The target was Ribonuclease VapC.

Target sequence: MRGGSAETSTRQSTRTCPTVSGDSPADRGLIDTNIVIHLAALDPQELPEEMVISAVTLAELSAGPHHTDDPAERARRTSVLQHTEATFDPLPFDAEAARAFGLITGAVLVAGRTTRRRIADLMIASVAHANRLPLYTTNPGDFTGLVDLVSIRPVRRP

Starting minibinder: MDRRDRKAIEEAIEYFEELREAAKSRGGEEDPTFKRLVEQIDRILEQLEEALREFSSEEEEEAR

Predicted structure:
């Protein structure tokens, strides 16, 4: 089968393709949803110089105001959502991210059952993989098993 | 591709369908922000559904 060698991810080391995403690995990073939620409390020295989010994160934030009965908390969550959409131009969950998601779930879903929050985290990791970005997270344990696929950068929670 | 991979895609679809409903049912306002969010969720669902279709086609080919 001729397609098998293509599936082992051939490195493009011989020629530089003109791609939209130039390689700026030291100063760009995808941040997870928990980082966005807690951003004001985190140490900026642990965050990338250029913070990028996934469309998956915006989708998760959109449900936040709906999931509280406290009007003050609902207003706070709505404010976070609106500020986030105004501040970030999110990376799409596109066809390449969807294919990476299949690869990533194959690597980490060993025990069977997983939570919906974990599924969204794995989708965010898939966007990071598709865009060759490190993933910054306050909960690196959610990404155990991805060491060969995504660069995980832990961020301490205060 | 394993059956667990397909199940993960199916669970993701269910989750994002719920997020879409939450975004649509927000308190009585037509907010352009939430309109754009629903559109983004629809695009995510489209990609997950396409991945599921590709997985199903792969199974049929192997079964032959």
């Amino acid at each position: 089968m001729r397609g098998g060698s293509a599936e082992t991810s051939t490195r493009q080391s011989t020629r530089t393709c003109p791609t939209v995403s130039g390689d700026s690995p030291a100063d760009r990073g995808l941040i997870d949803t928990n980082i966005v939620i807690h951003l004001a409390a985190l140490d900026p020295q642990e965050l990338p110089e250029e913070m990028v989010i996934s469309a998956v994160t915006l989708a998760e934030l959109s449900a936040g105001p709906h999931h509280t009965d406290d009007p003050a908390e609902r207003a706070r969550r709505t404010s976070v959502l609106q500020h986030t959409e105004a501040t970030f131009d999110p990376l799409p969950f596109d066809a390449e991210a969807a294919r990476a998601f299949g690869l990533i779930t194959g690597a980490v879903l060993v025990a069977g059952r997983t939570t919906r929050r974990r599924i969204a985290d794995l989708m965010i990791a898939s966007v990071a993989h598709a865009n060759r970005l490190p993933l910054y997270t306050t909960n690196p344990g959610d990404f155990t098993g991805l060491v060969d696929l995504v660069s995980i950068r832990p961020v301490r929670r205060p | 591709m394993d059956r667990r991979d397909r199940k993960a895609i199916e669970e993701a679809i269910e989750y994002f369908e719920e997020l879409r409903e939450a975004a649509k049912s927000r308190g009585g306002e037509e907010d352009p922000t939430f309109k754009r969010l629903v559109e983004q969720i629809d695009r995510i669902l489209e990609q997950l559904e396409e991945a599921l279709r590709e997985f199903s086609s792969e199974e049929e080919e192997e079964a032959r």

All structures and binding outcomes here were predicted by computation, not measured.

The first trial made the replacement Y15W on the binder's first helix, where Y15 hydrogen-bonded to target E60 and rested against R116. The prediction marked it as strongly affinity-reducing. No reliable bound arrangement emerged, perhaps because the bulky indole did not fit there. Y15 stayed.

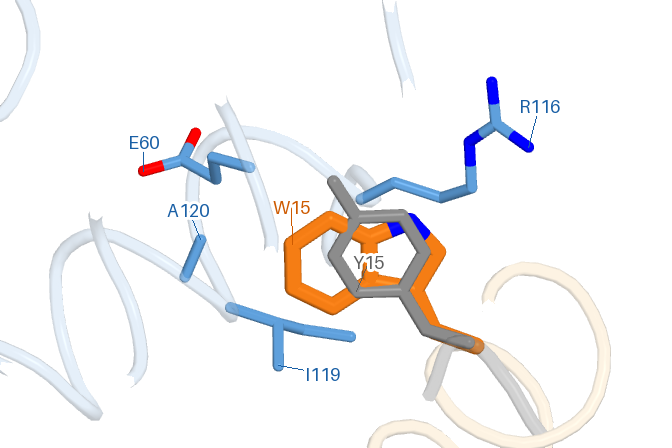
Y15W near target E60, R116, I119 and A120, with the old side chain gray, the new one orange and target residues blue. Only one of the repeated predictions is pictured each time, with dashes for its possible hydrogen bonds; the text follows the consensus of the predictions, so the two can differ.

Next came D5L, early in that helix, where aspartate hydrogen-bonded to target T105 and the G106 backbone. This variant's predicted binding was stronger than the starting design's. Leucine lay against target G102 and T105, and binder R4 reached target L109, although some packing on F101 and T105 was lost elsewhere. The surface left open by a glycine probably suited a nonpolar side chain. This became the working design.

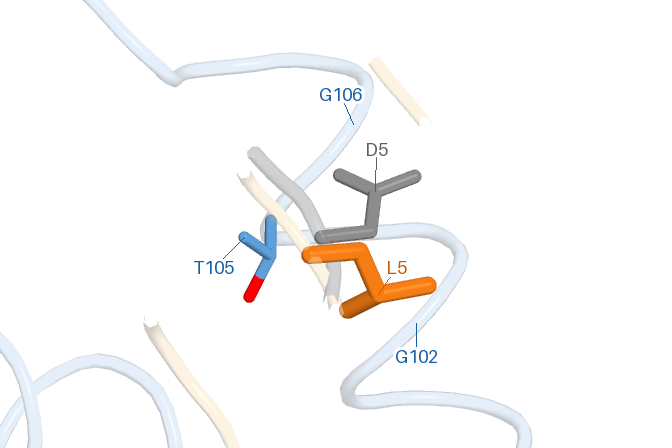
D5L beside target G102, T105 and G106.

The third trial combined D2S, Y15F and E39S. Of the old residues, only Y15 steadily engaged the target, at E60. The predicted call was greatly reduced binding, with no dependable complex. Phenylalanine lacks the hydroxyl that bonded to E60, but two negative charges also disappeared, so the cause remained unresolved.

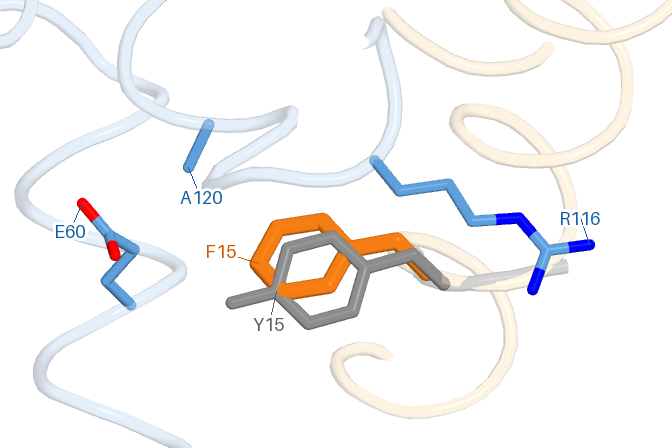
Y15F with target E60, R116 and A120.

R43V, I44V and A51E altered the second helix. Binder I44 nestled among target A55, V56 and F93, while R43 grazed target F93 and A51 grazed target A98. With these in place, modelled binding was far weaker, and the binder's placement was uncertain. Valine may have underfilled the nonpolar patch, or glutamate brought charge too near it.

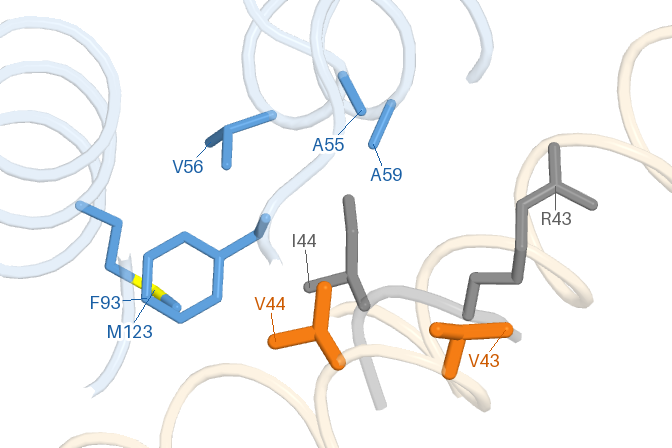
I44V and R43V near target A55, V56, A59, F93 and M123.

A22T changed a first-helix alanine that sat against target A63 and H66. Modelled in complex, the variant seemed a much weaker binder. Threonine kept both contacts. Nearby, binder S25 lost its hydrogen bond to target H66 and binder R26 its packing against target R74, while packing appeared earlier in the helix. These shifts did not clearly explain so large a drop.

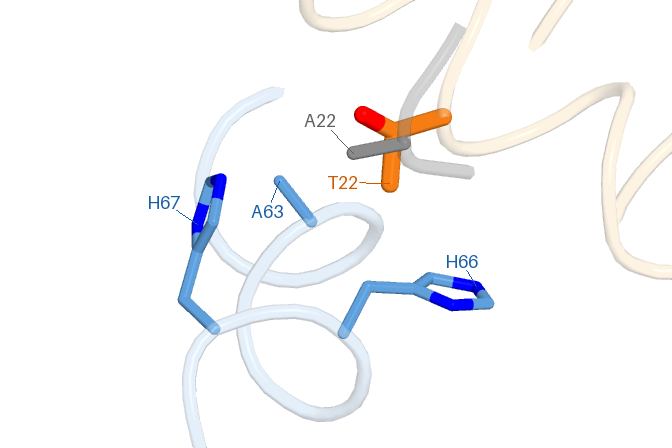
A22T beside target A63, H66 and H67.

Y15H, A22P and A23Y replaced, respectively, the partner of target E60, the alanine against target A63 and H66, and an alanine skimming target S62. The result was predicted to be a far poorer binder than the working design. Y23 packed against and hydrogen-bonded to target S62 and H66, but H15 hardly reached E60, and P22 retained only H66. Proline may have distorted the helix, though its effect was not isolated.

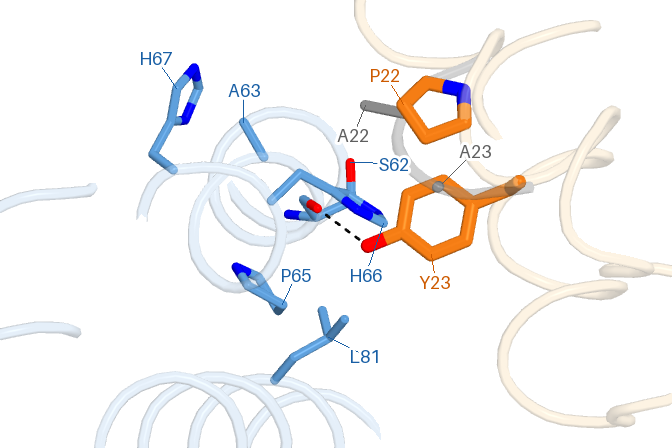
A23Y and A22P with target S62, A63, P65, H66, H67 and L81.

The seventh trial made F16W, R26M and Q47E. F16 had touched target V56, A59 and M123, and R26 target P65 and R74. Q47 had lain along target F93, D94 and A95, hydrogen-bonding to the A95 backbone. The computed verdict was sharply affinity-reducing, and no trustworthy complex formed. Tryptophan could have crowded its site, or target D94 could have repelled the glutamate.

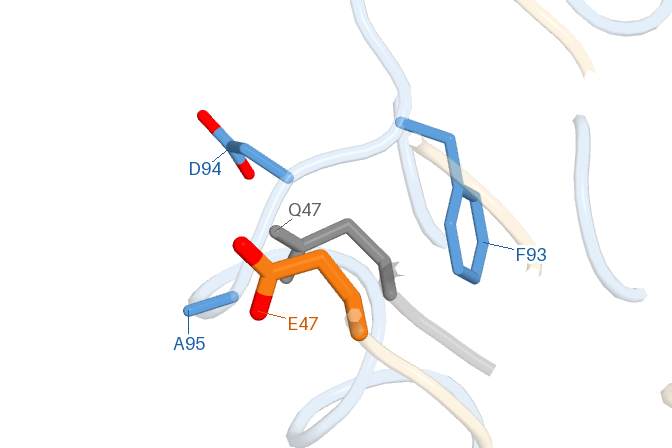
Q47E beside target F93, D94 and A95.

A23G, I44F and L48F followed. A23 had brushed target S62, I44 had met target A55, V56 and F93, and L48 target F93 and M123. This variant's predicted binding fell far below the working design's, with no well-defined placement. The rings may have overfilled the space around target F93, and glycine may have loosened the first helix.

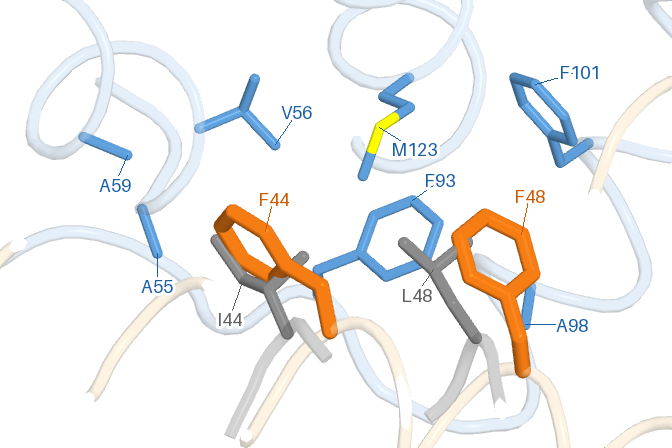
I44F and L48F among target A55, V56, A59, F93, A98, F101 and M123.

The ninth trial joined A22T with L37V and A51L. A22 had contacted target A63 and H66. On the second helix, L37 had met target L58, S62 and L81, and A51 had just reached target A98. The predicted call was enhanced binding, and all three replacements entered the working design. T22 kept target H66, V37 kept target S62, and L51 only skimmed target A98, F101 and G102. Meanwhile, binder T33 gained target L81 and Q82, and binder F34 gained target S62. The smaller valine perhaps let its neighbours settle closer. Since A22T alone had fared badly, L37V, A51L or both evidently changed the balance.

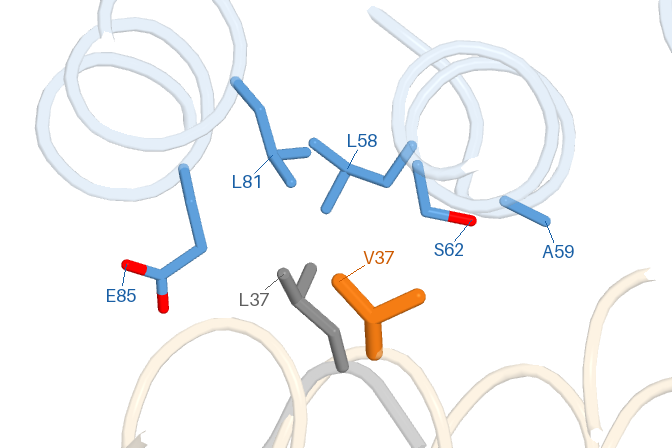
L37V with target L58, A59, S62, L81 and E85.

E14D shortened a first-helix side chain that formed a salt bridge with target R116. With it in place, expected binding was about the same. Aspartate scarcely reached R116, suggesting that this bridge added little, possibly because binder E18 paired with the same arginine. E14 stayed.

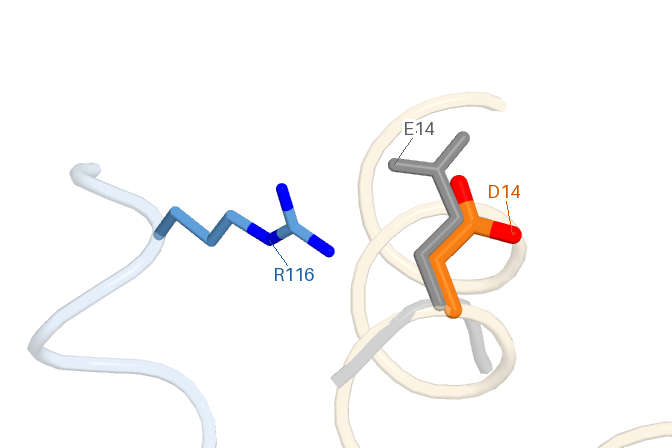
E14D beside target R116.

Then came R4K, I44L and L48M. R4 had touched target L109, I44 target A55, V56 and F93, and L48 target F93, F101 and M123. In the model, the variant appeared to bind more weakly. K4 and M48 preserved their contacts, but L44 traded target A55 and V56 for M123, and binder Q47 lost its packing against target F93. Isoleucine's branching may have fitted better, although no trial changed it alone.

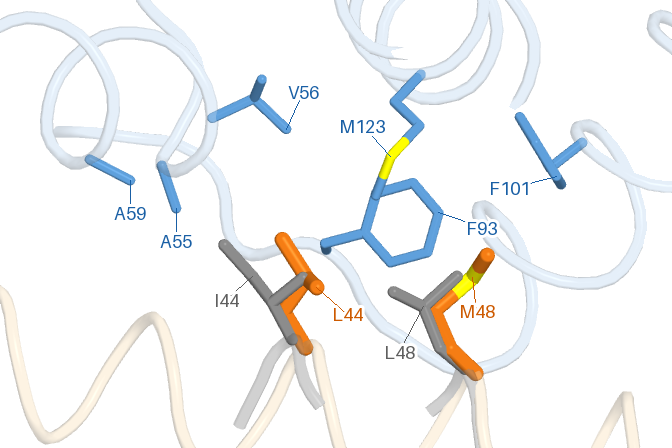
I44L and L48M among target A55, V56, A59, F93, F101 and M123.

A12Y enlarged a first-helix residue in faint contact with target I119 and M123. It gave a much poorer predicted binder. Tyrosine reached target F101, T105, T115 and I119, but binder L5 lost target G102, and binder Y15 lost target E60 and R116. The ring probably wedged the helix out of position despite its own new contacts.

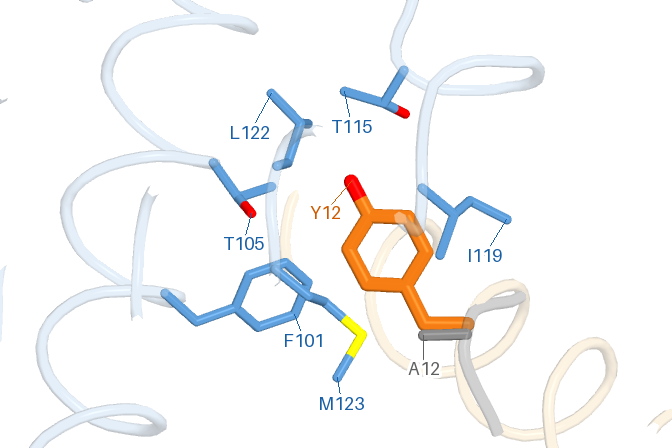
A12Y with target F101, T105, T115, I119, L122 and M123.

The thirteenth trial made F16M, R26H and F34Y. F16 had rested on target A59 and M123, R26 near the similarly charged target R74, and F34 on target S62 and L81. The prediction marked the set as affinity-neutral, and it was not kept. M16 retained only target M123, H26 hydrogen-bonded to target H66, and Y34 kept the old contacts. Gains may have offset losses, which included the salt bridge from binder E18 to target R116.

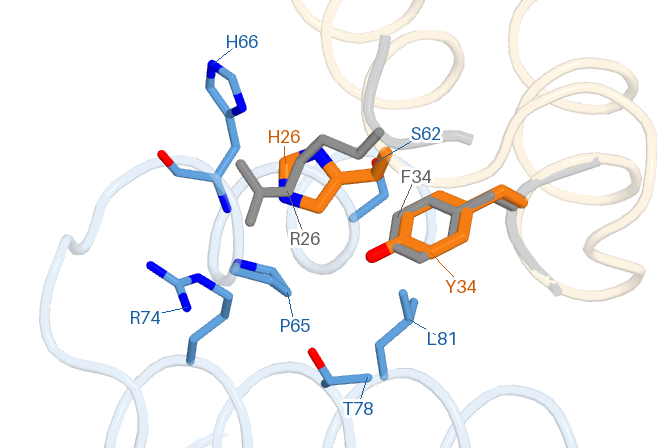
F34Y and R26H near target S62, P65, H66, R74, T78 and L81.

I41Y, R43V and I44Y returned to the second helix, where I41 touched target A59, R43 brushed target F93, and I44 covered target A55, V56 and F93. This variant's computed binding was far weaker than the working design's, and it could not be placed reliably. Two tyrosines were plausibly too large and polar for this snug surface.

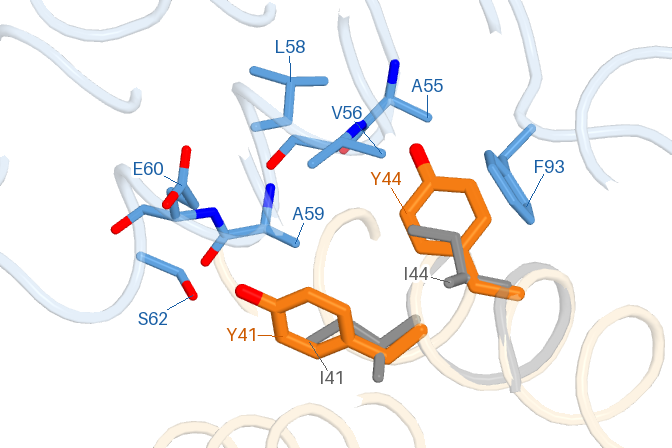
I44Y and I41Y, overlaid on the earlier design's pose, with target A55, V56, L58, A59, E60, S62 and F93.

Y15H was then made alone, removing the tyrosine that bonded to target E60 and leaned on R116. The predicted call was essentially unchanged binding, so Y15 stayed. Histidine made no consistent target contact, binder E18 lost its bridge to target R116, and binder A12 gained target F101. The E60 hydrogen bond thus seemed dispensable in this design, which pointed to bulk as the earlier trouble with tryptophan.

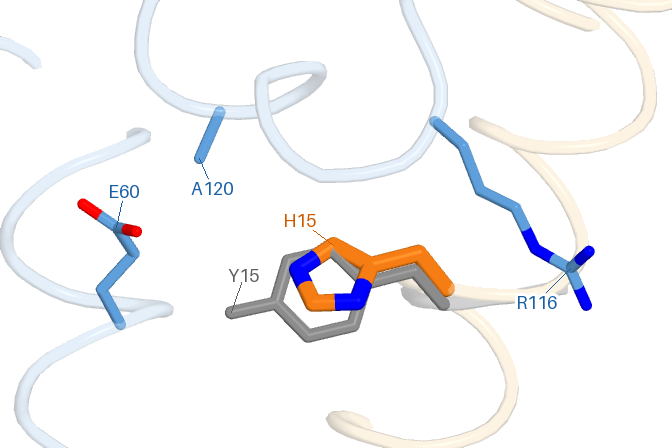
Y15H beside target E60, R116 and A120.

Y15K, R26H and R43Q replaced that same tyrosine and the arginines near target R74 and F93. With these in place, predicted binding stayed about level, and the working design was retained. Only glancing contacts formed: K15 with target A120, H26 with target H66, and Q43 with target P92, F93 and D94. Lysine made no salt bridge with target E60, and all three positions appeared tolerant of these polar side chains.

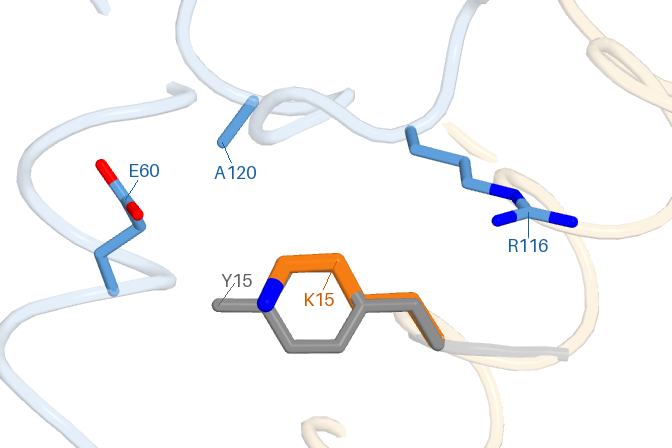
Y15K with target E60, R116 and A120.

The best design overall came from the ninth trial. It carried D5L, A22T, L37V and A51L, had a confidently modelled interface, and was predicted to bind far better than the start.

Final sequence: MDRRLRKAIEEAIEYFEELRETAKSRGGEEDPTFKRVVEQIDRILEQLEELLREFSSEEEEEAR

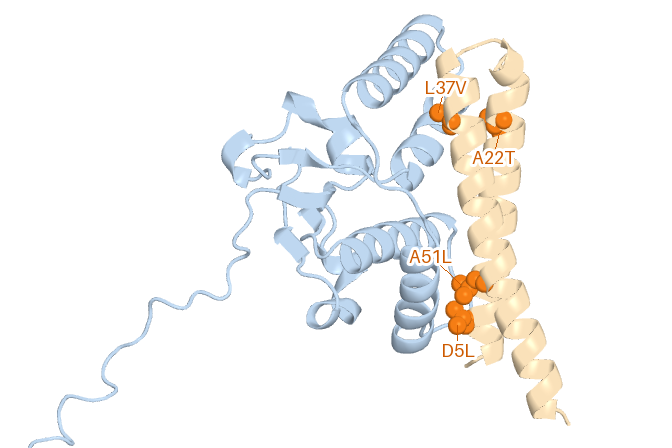
The final complex, with the target pale blue, the binder pale orange and side chains that differ from the start as orange spheres.

For this target, the predictions favored a closely fitted nonpolar face: binder F16, L19, I41, I44 and L48 over target A55, V56, A59, F93, F101 and M123, bordered by a neutral Q47 bonding to the target's A95 backbone. Isoleucine looked safest at binder position 44, since every variant that changed it fared worse, though always alongside other replacements. Leucine was preferred to aspartate at position 5, against target G102 and T105. Binder T22, V37 and L51 were favored as a set, whereas T22 alone was not.

The polar links from binder E14, Y15 and E18 to target E60 and R116 seemed more negotiable. The predictions argued mainly against added bulk, namely tyrosine at binder position 12, tryptophan at 15 and, on the weaker evidence of combined replacements, larger aromatic residues at 16, 41, 44 and 48. With the same caution, they discouraged proline or glycine within the first helix and a negative charge beside target D94.